# Mutations of a nanobody against ADP-ribosyl-(dinitrogen reductase) hydrolase

The target is ADP-ribosyl-(dinitrogen reductase) hydrolase from Rhodanobacteraceae.

Target sequence: MIKFLPDCINKLLVDHQVSQKEVLECFANGEAIYLEDTDEEHRTDPPSWWFMAPTNRNRMLKVCFIRRDGDVVIKTAFEPSSGKHLELYRQRAGLPSCWPSEE

Starting nanobody, numbered sequentially: EVQLVESGGGLVQPGGSLTLSCAASGFTFSLNGMAWYRQAPGKKRELVAFIALSGRARYMDSVKGRFTISRDNAKNSVYLQMNSLRAEDTAVYYCAATTPFLAEPSWGQGTLVTVSS

Here is the predicted structure of the unmutated complex.
């Protein structure tokens, strides 16, 4: 299951103005290309995974999660303040520079 | 056990058409992104088409306008309609299923498409 811990729900809503519905929309709209965070400065146990996808209203979010006990546990989600996260995601996911276009 | 079984490959002349099918079992199909990849001899496997859970489709540039991916969640199936085939489309085509719950995609065995005059 995709799970939101109570502390995460409050962080998403208060700090980032992101709803659980918006996160679930990202999973439905995305290319289903999930990247492992292998940066040694951010390495965690269990490993963190991330992707980017638009909500149904075209709000581009970065979604970070871990896998635990067969579940996907949401760690954070936010709208990046610069285009650098999107450029990195396109590059590592093999997506064209025009993504997410009407394709 | 997860199973993806491709079918519909074959020999076709340039300009011809084929429809690939992928039958899926052993997982919740409607919760997976579905894709077609291809691998030509001596080349790396490449993403050809992807269809999201929402039904949103994406294609590599060289197949846009010629290929159409679709899914039927009731039949646990994904399809690739290939039109205006070219010699460079010759490859083994693989169905793949992706999910945030697994680190690795699930892969089918592949179906060969040969485009030759």
């Amino acid at each position: 299951m995709i799970k939101f811990l109570p502390d995460c729900i409050n962080k998403l809503l208060v700090d980032h103005q992101v709803s659980q519905k918006e996160v679930l929309e990202c999973f439905a709209n995305g290319e289903a290309i999930y990247l492992e965070d292998t940066d040694e400065e951010h390495r965690t146990d269990p490993p963190s995974w991330w992707f980017m996808a638009p909500t149904n209203r075209n709000r581009m979010l970065k979604v970070c999660f871990i896998r635990r006990d067969g579940d996907v546990v949401i760690k954070t989600a936010f709208e990046p303040s610069s285009g650098k996260h999107l450029e990195l995601y396109r590059q590592r996911a093999g997506l064209p520079s025009c993504w997410p276009s009407e394709e | 056990e997860v199973q993806l079984v491709e079918s519909g490959g074959g020999l076709v002349q340039p300009g011809g058409s084929l429809t690939l099918s992928c039958a899926a079992s052993g997982f919740t199909f409607s919760l997976n992104g579905m894709a077609w990849y291809r691998q030509a001899p001596g080349k790396k496997r490449e993403l050809v088409a992807f269809i999201a859970l929402s039904g949103r489709a994406r294609y590599m540039d060289s197949v846009k306008g010629r290929f159409t991916i679709s899914r039927d969640n009731a039949k646990n199936s994904v399809y690739l309609q290939m039109n205006s085939l070219r010699a460079e489309d010759t490859a083994v085509y693989y169905c793949a299923a992706t999910t945030p719950f697994l680190a690795e995609p699930s892969w089918g065995q592949g179906t060969l498409v040969t485009v030759s005059s």

All structures and binding outcomes are computed predictions, not experimental measurements.

## Phenylalanine 50 to tyrosine, proline 100 to leucine

Carrying both mutations, the binder forms a far weaker predicted interaction than the starting design, which remains the baseline. Originally, its Phe50 in CDR2 lies against target Glu31 and Ala32, while its Pro100 in CDR3 nestles among target Phe27, Tyr34, Phe65 and Val72. The mutant cannot be placed reliably, and the two effects cannot be separated.

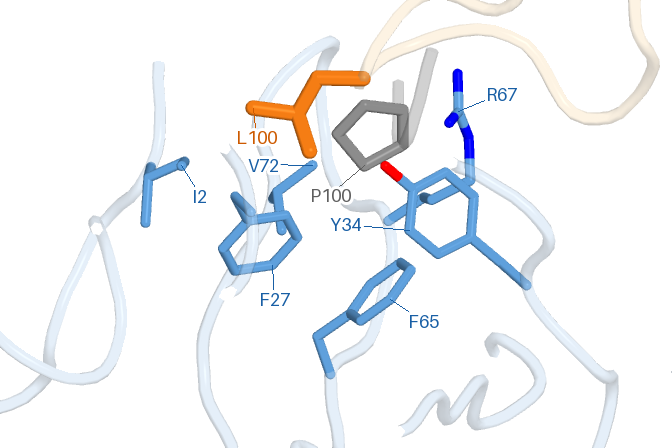
Proline 100 to leucine near target Phe27, Tyr34 and Phe65, with the old side chain gray, the new orange and target residues blue. These views use one predicted model apiece and draw its polar contacts as dashes; the text goes by what most predictions agree on, which may be fewer bonds.

## Alanine 52 to histidine, threonine 98 to phenylalanine, alanine 103 to tryptophan

This triple mutant is predicted to bind much less strongly. In the baseline binder, Ala52 grazes target Ala28, Asn29 and Gly30, Thr98 hydrogen-bonds to the backbone of target Ala32, and Ala103 rests on target Trp49. All three replacements are larger, so crowding may explain why no dependable complex emerges.

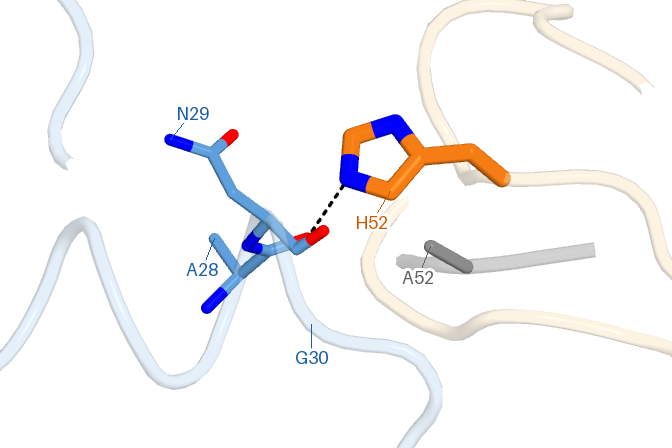
Alanine 52 to histidine beside target Ala28, Asn29 and Gly30.

## Phenylalanine 101 to isoleucine

Once this mutation is made, the binder is expected to grip the target more loosely than the baseline does. Its Phe101, in CDR3, contacts target Met1, Asp71 and Val72. Isoleucine is also hydrophobic but lacks the flat ring, suggesting that shape matters, although the mutant's placement is uncertain.

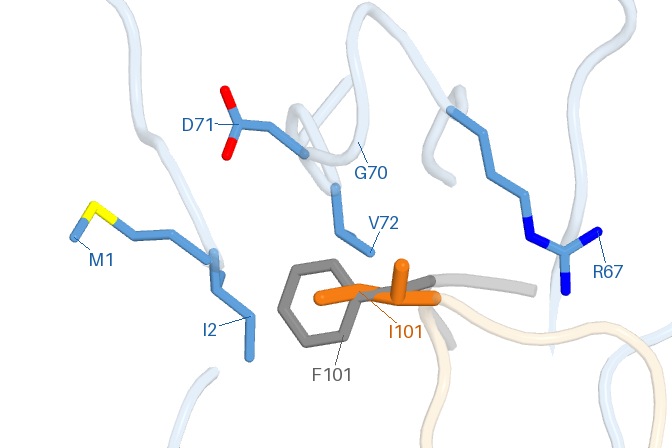
Phenylalanine 101 to isoleucine near target Met1, Asp71 and Val72.

## Arginine 58 to phenylalanine, proline 100 to leucine, phenylalanine 101 to leucine

With these mutations, predicted affinity falls sharply. The binder gives up the Arg58 side chain that lies against target Glu31, along with two rings that pack against the target from CDR3. Hydrophobic replacements apparently do not suffice, and no convincing binding mode remains.

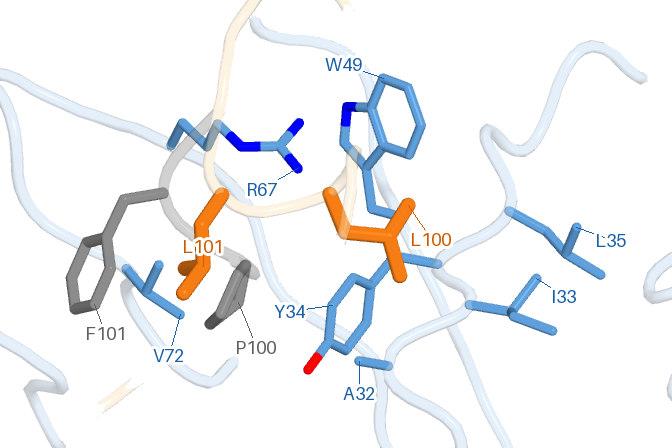
Proline 100 and phenylalanine 101 to leucine, overlaid on the baseline pose near target Tyr34, Arg67 and Val72.

## Proline 100 to leucine

With this mutation alone in place, modelled binding is far weaker than for the baseline. Binder Pro100 fits a largely aromatic pocket and hydrogen-bonds through its backbone to target Arg67. The leucine mutant has no reliable pose, perhaps because proline's compact ring both suits the pocket and stiffens the loop.

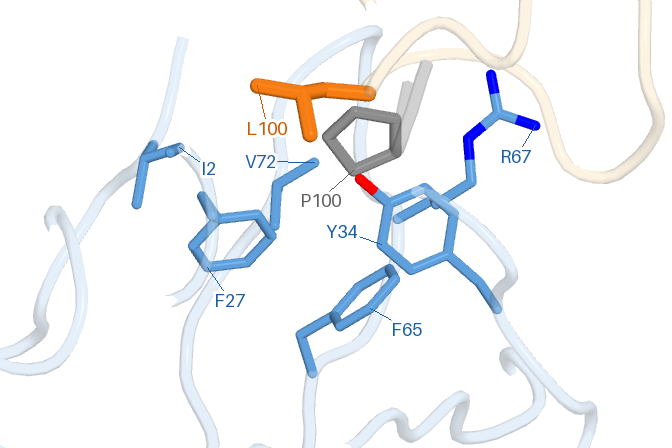
Proline 100 to leucine among target Phe27, Tyr34, Phe65 and Val72.

## Proline 100 to tyrosine

Carrying tyrosine here, the binder forms a much weaker computed interaction than the baseline. An aromatic side chain might seem suited to target Phe27, Tyr34 and Phe65, yet no trustworthy arrangement results. This again suggests a need for proline's size or backbone constraint.

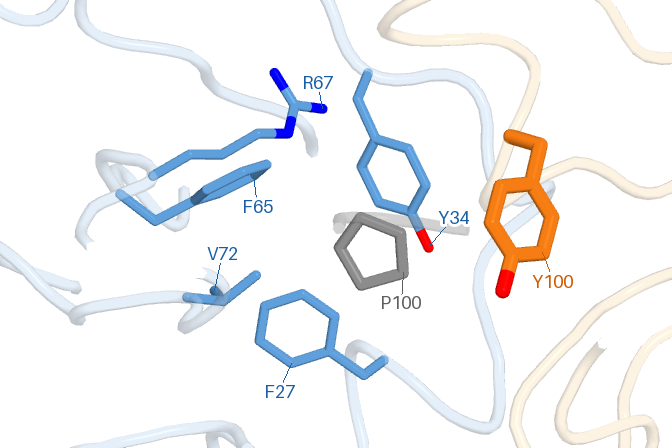
Proline 100 to tyrosine, overlaid on the baseline pose near target Phe27, Tyr34 and Phe65.

## Phenylalanine 101 to serine

The serine mutant is predicted to bind less strongly. Its contacts are uncertain, but a small polar side chain is unlikely to cover target Met1 and Val72 as the phenyl ring does.

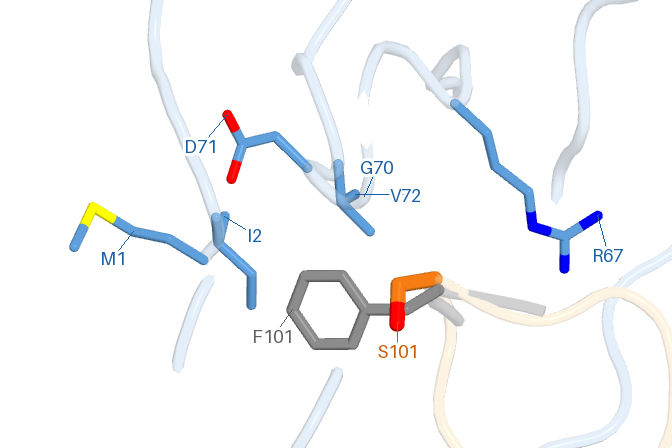
Phenylalanine 101 to serine near target Met1, Asp71 and Val72.

## Alanine 52 to isoleucine, arginine 58 to glutamine

Once both CDR2 mutations are made, the binder is predicted to hold the target far more loosely than the baseline does. Isoleucine may crowd the target around Asn29, while glutamine removes a positive charge beside target Glu31. Without a credible pose, both explanations remain tentative.

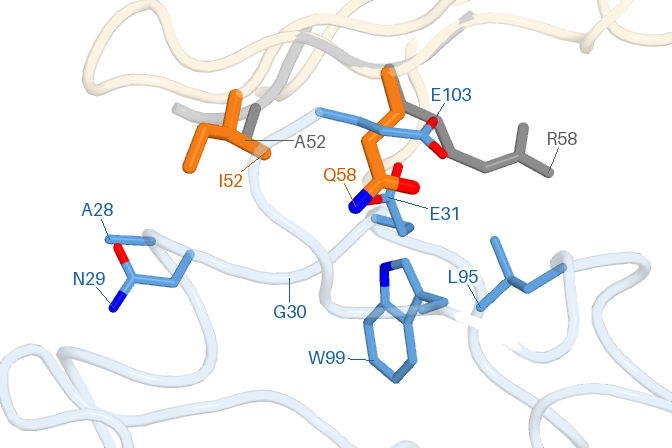
Alanine 52 to isoleucine and arginine 58 to glutamine, overlaid on the baseline pose near target Asn29 and Glu31.

## Proline 100 to glutamine, phenylalanine 101 to histidine, alanine 103 to glutamine

With these mutations, computed affinity drops steeply. Polar side chains replace the CDR3 residues facing target Phe27, Val72 and Trp49, and the binder's position becomes unclear. Burying polar groups on such nonpolar surfaces is plausibly costly.

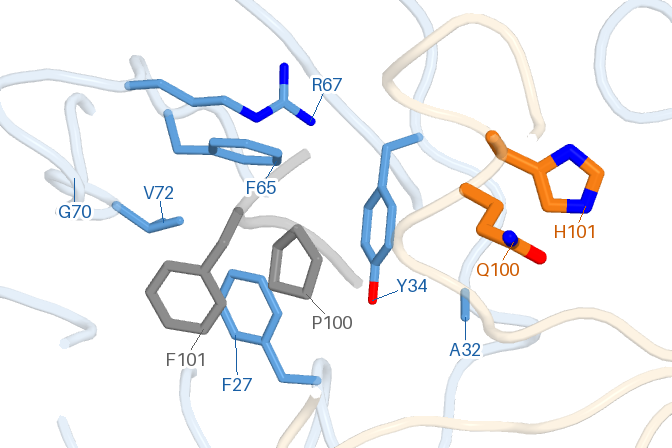
Proline 100 to glutamine and phenylalanine 101 to histidine, overlaid on the baseline pose near target Phe27, Tyr34 and Val72.

## Tyrosine 59 to arginine, alanine 103 to glutamate

With this pair in place, predicted binding is stronger than for the baseline, and both are carried forward. Binder Tyr59 has no steady contact, whereas arginine brushes target Trp99; glutamate keeps alanine's packing against target Trp49.

Elsewhere, binder Leu47 meets target Trp99, and binder Leu53 and Ser54 engage target Ala28, although binder Phe101 loses its backbone hydrogen bond to target Arg67. The gain may reflect this wider resettling and cannot be assigned to either mutation.

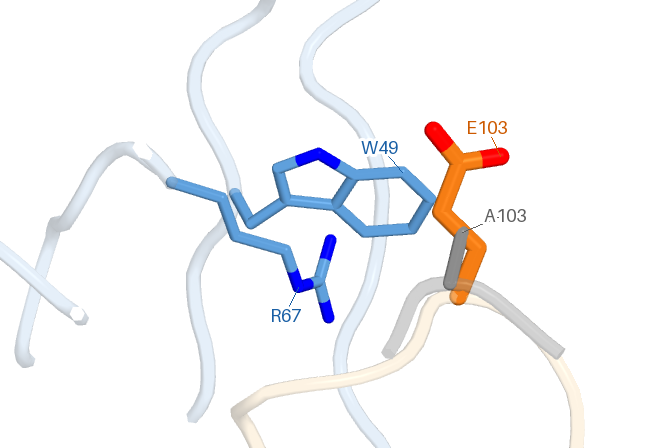
Alanine 103 to glutamate beside target Trp49 and Arg67.

## Leucine 102 to arginine

The arginine mutant is expected to bind more strongly and becomes the baseline. Either residue hydrogen-bonds to target Arg67 through the CDR3 backbone. The only new feature is a potentially repulsive approach of binder Glu103 to target Glu36, so the contacts do not explain the gain.

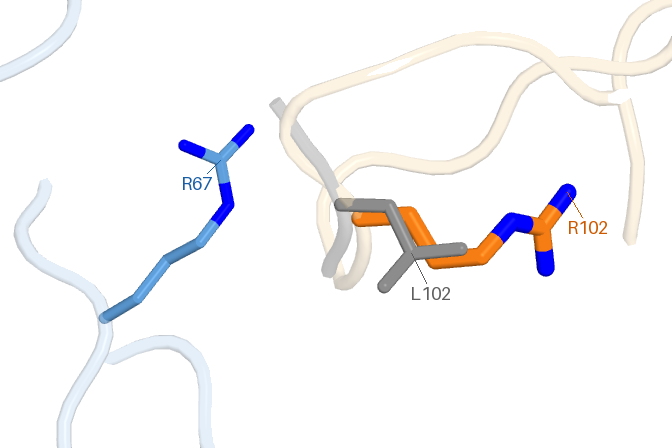
Leucine 102 to arginine beside target Arg67.

## Alanine 52 to histidine, arginine 56 to asparagine, phenylalanine 101 to tyrosine

Once these mutations are made, the binder is expected to grip far more loosely than the baseline does. In that baseline, binder Ala52 and Arg56 lie against target Asn29, and Arg56 hydrogen-bonds to target Asn58. The mutant cannot be positioned with confidence; histidine's bulk, asparagine's shorter reach or tyrosine's added hydroxyl could each contribute.

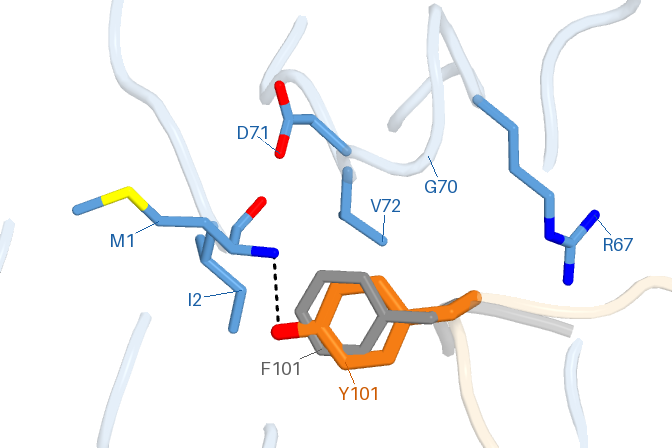
Phenylalanine 101 to tyrosine near target Met1, Asp71 and Val72.

## Serine 54 to arginine, threonine 99 to asparagine, phenylalanine 101 to threonine

With these mutations, predicted affinity falls greatly. Binder Ser54 hydrogen-bonds to target Ala28 and Asn29; arginine trades those bonds for one to target Asn56. Binder residue 99 only skims target Tyr34 in either form, while Thr101 leaves glancing contacts where the ring packed. Binder Arg56 also loses its packing against target Asn29, so the damage plausibly involves both loops.

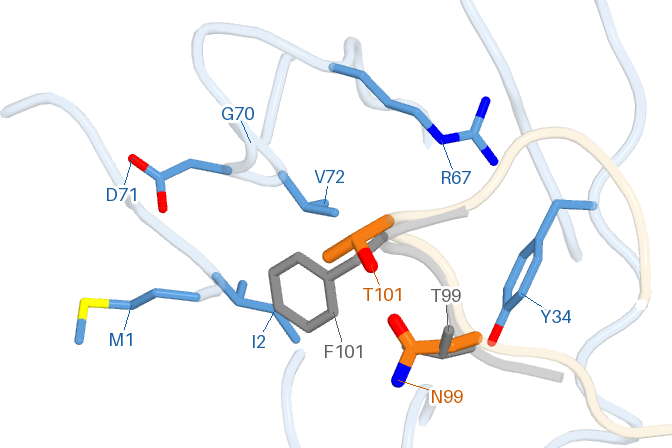
Threonine 99 to asparagine and phenylalanine 101 to threonine near target Met1, Tyr34 and Val72.

## Threonine 98 to serine

With serine in place, modelled binding is stronger than for the baseline, and the mutation is kept. This CDR3 residue sheds a methyl group but still rests against target Ala32. Binder Arg58 comes near the like-charged target Arg90, which offers no evident reason for the improvement.

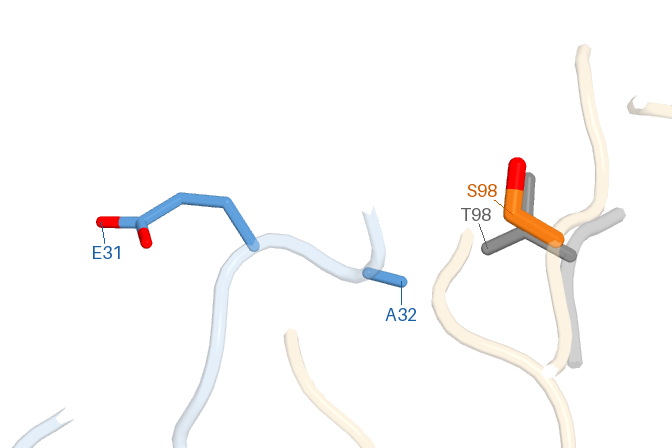
Threonine 98 to serine beside target Glu31 and Ala32.

## Phenylalanine 101 to serine in the current baseline

Carrying this mutation, the binder forms a weaker predicted interaction than the baseline. Ring packing against target Met1, Asp71 and Val72 gives way to faint contact with target Arg67, Gly70 and Val72. Serine appears too small to cover this patch.

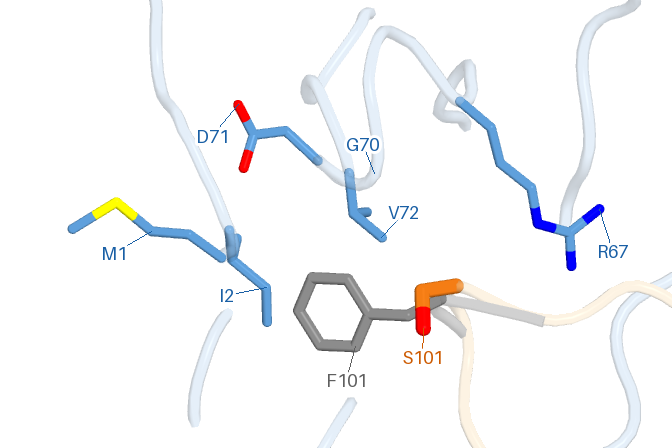
Phenylalanine 101 to serine near target Met1, Gly70 and Val72.

## Arginine 59 to valine

The valine mutant is predicted to bind more strongly and is carried forward. It loses arginine's salt bridge to target Glu103 and only grazes target Trp99 and Pro100. However, binder Met60 now packs against target Pro96, and binder Arg58 switches its salt bridge from target Glu31 to Glu102, leaving the vicinity of target Arg90. The benefit may therefore come through these neighbours.

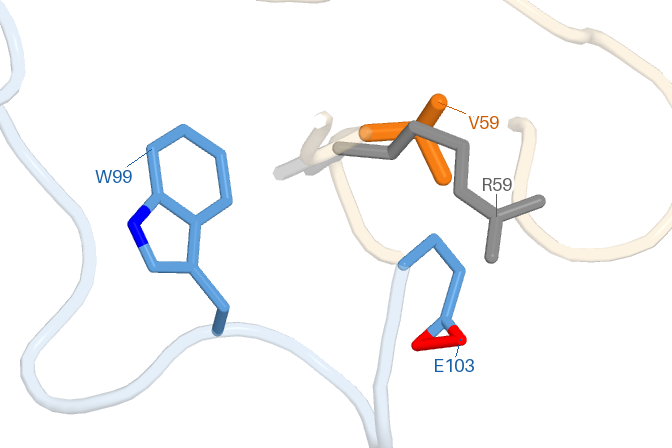
Arginine 59 to valine near target Trp99 and Glu103.

## Glycine 33 to threonine, leucine 53 to isoleucine, alanine 57 to threonine

Once these mutations are made, the binder is predicted to grip more tightly than the baseline does, and all three are retained. In CDR1, Thr33 packs against target Glu31 and Ala32, where glycine scarcely reaches Ala32. Binder Ile53 preserves leucine's packing and backbone hydrogen bond with target Ala28, and binder residue 57 still has no steady contact.

Binder Ser54 and Arg56 gain contacts with target Asn29, and binder Arg58 returns from target Glu102 to Glu31. Binder Phe50 and Met60 lose packing against target Ala32 and Trp99, respectively. Threonine may usefully fill space at position 33, but no mutant isolates that effect.

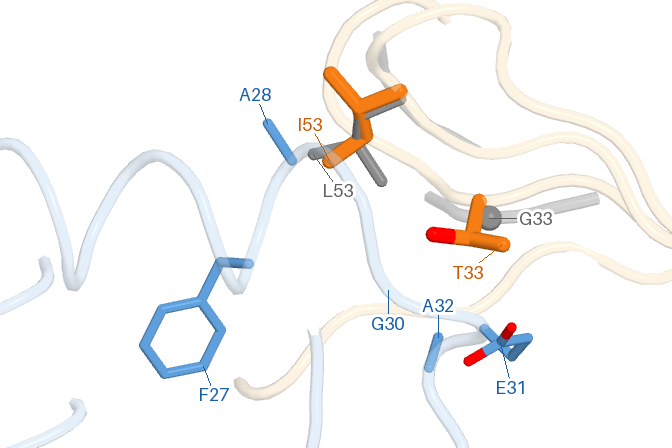
Glycine 33 to threonine and leucine 53 to isoleucine near target Ala28, Glu31 and Ala32.

## Phenylalanine 50 to valine

With this mutation, computed affinity stays about where it was, and the baseline is unchanged. Valine still contacts target Glu31, although binder Phe101 loses its packing against target Ile2. The ring at position 50 seems dispensable in this background.

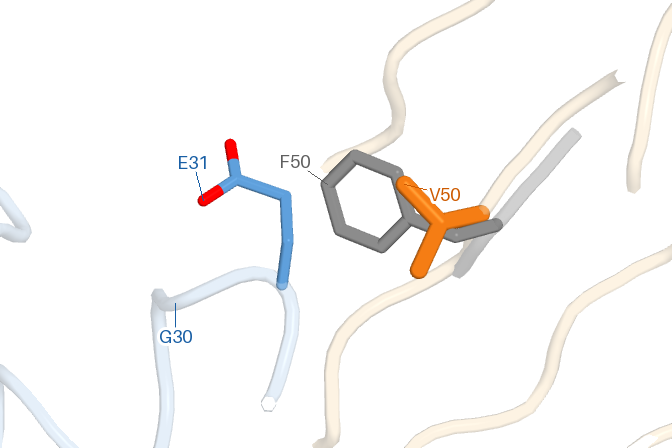
Phenylalanine 50 to valine beside target Gly30 and Glu31.

## Glutamate 103 to leucine

With leucine in place, predicted binding is about the same as for the baseline, which keeps glutamate. Both side chains lie against target Trp49, and removing the negative charge near target Glu36 brings no clear benefit. Packing may matter more here than charge.

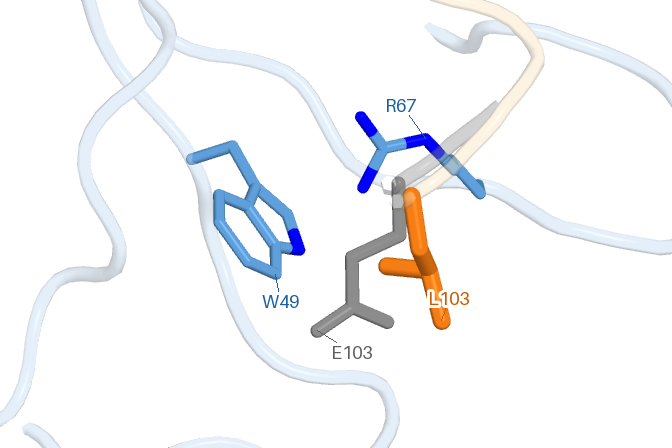
Glutamate 103 to leucine beside target Trp49 and Arg67.

## The resulting design and the target's preferences

The best design carries Thr33, Ile53, Thr57, Val59, Ser98, Arg102 and Glu103. It is predicted to bind far more strongly than the starting nanobody, through a confidently modelled interface.

Final sequence: EVQLVESGGGLVQPGGSLTLSCAASGFTFSLNTMAWYRQAPGKKRELVAFIAISGRTRVMDSVKGRFTISRDNAKNSVYLQMNSLRAEDTAVYYCAASTPFREEPSWGQGTLVTVSS

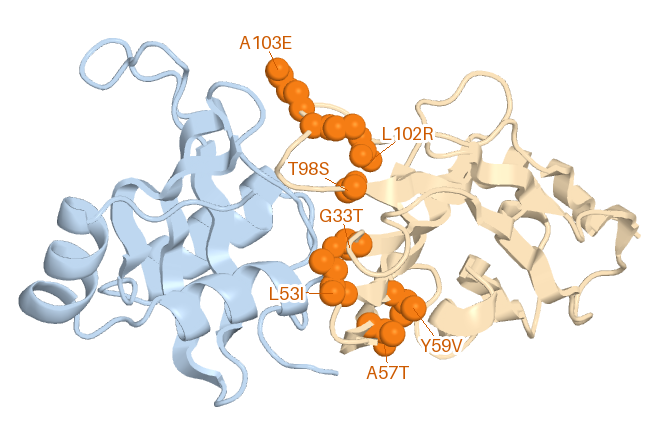
The final complex, with the target pale blue, the binder pale orange and side chains that differ from the start as orange spheres.

The predictions favor a CDR3 anchored by proline at position 100, in the pocket formed by target Phe27, Tyr34, Phe65 and Val72, and by phenylalanine at 101, over target Met1, Ile2, Asp71 and Val72. Serine is preferred to threonine at binder position 98, and arginine to leucine at 102, whose backbone bonds to target Arg67. Binder position 103 accepts glutamate or leucine, and position 50 phenylalanine or valine.

Around target Ala28 to Ala32, the favored binder offers packing from Thr33 and Ile53, a small Ala52, hydrogen bonds from Ser54 and Arg56, and a positive Arg58 opposite target Glu31. Valine is preferred at binder position 59, while framework residues Met60, Asp61 and Lys64 engage the target's C-terminal loop.

The predictions argue most directly against replacing binder Pro100 or Phe101. Enlarging binder Ala52 or replacing its Ser54, Arg56 or Arg58 also looks unfavorable, although that evidence comes only from combined mutations.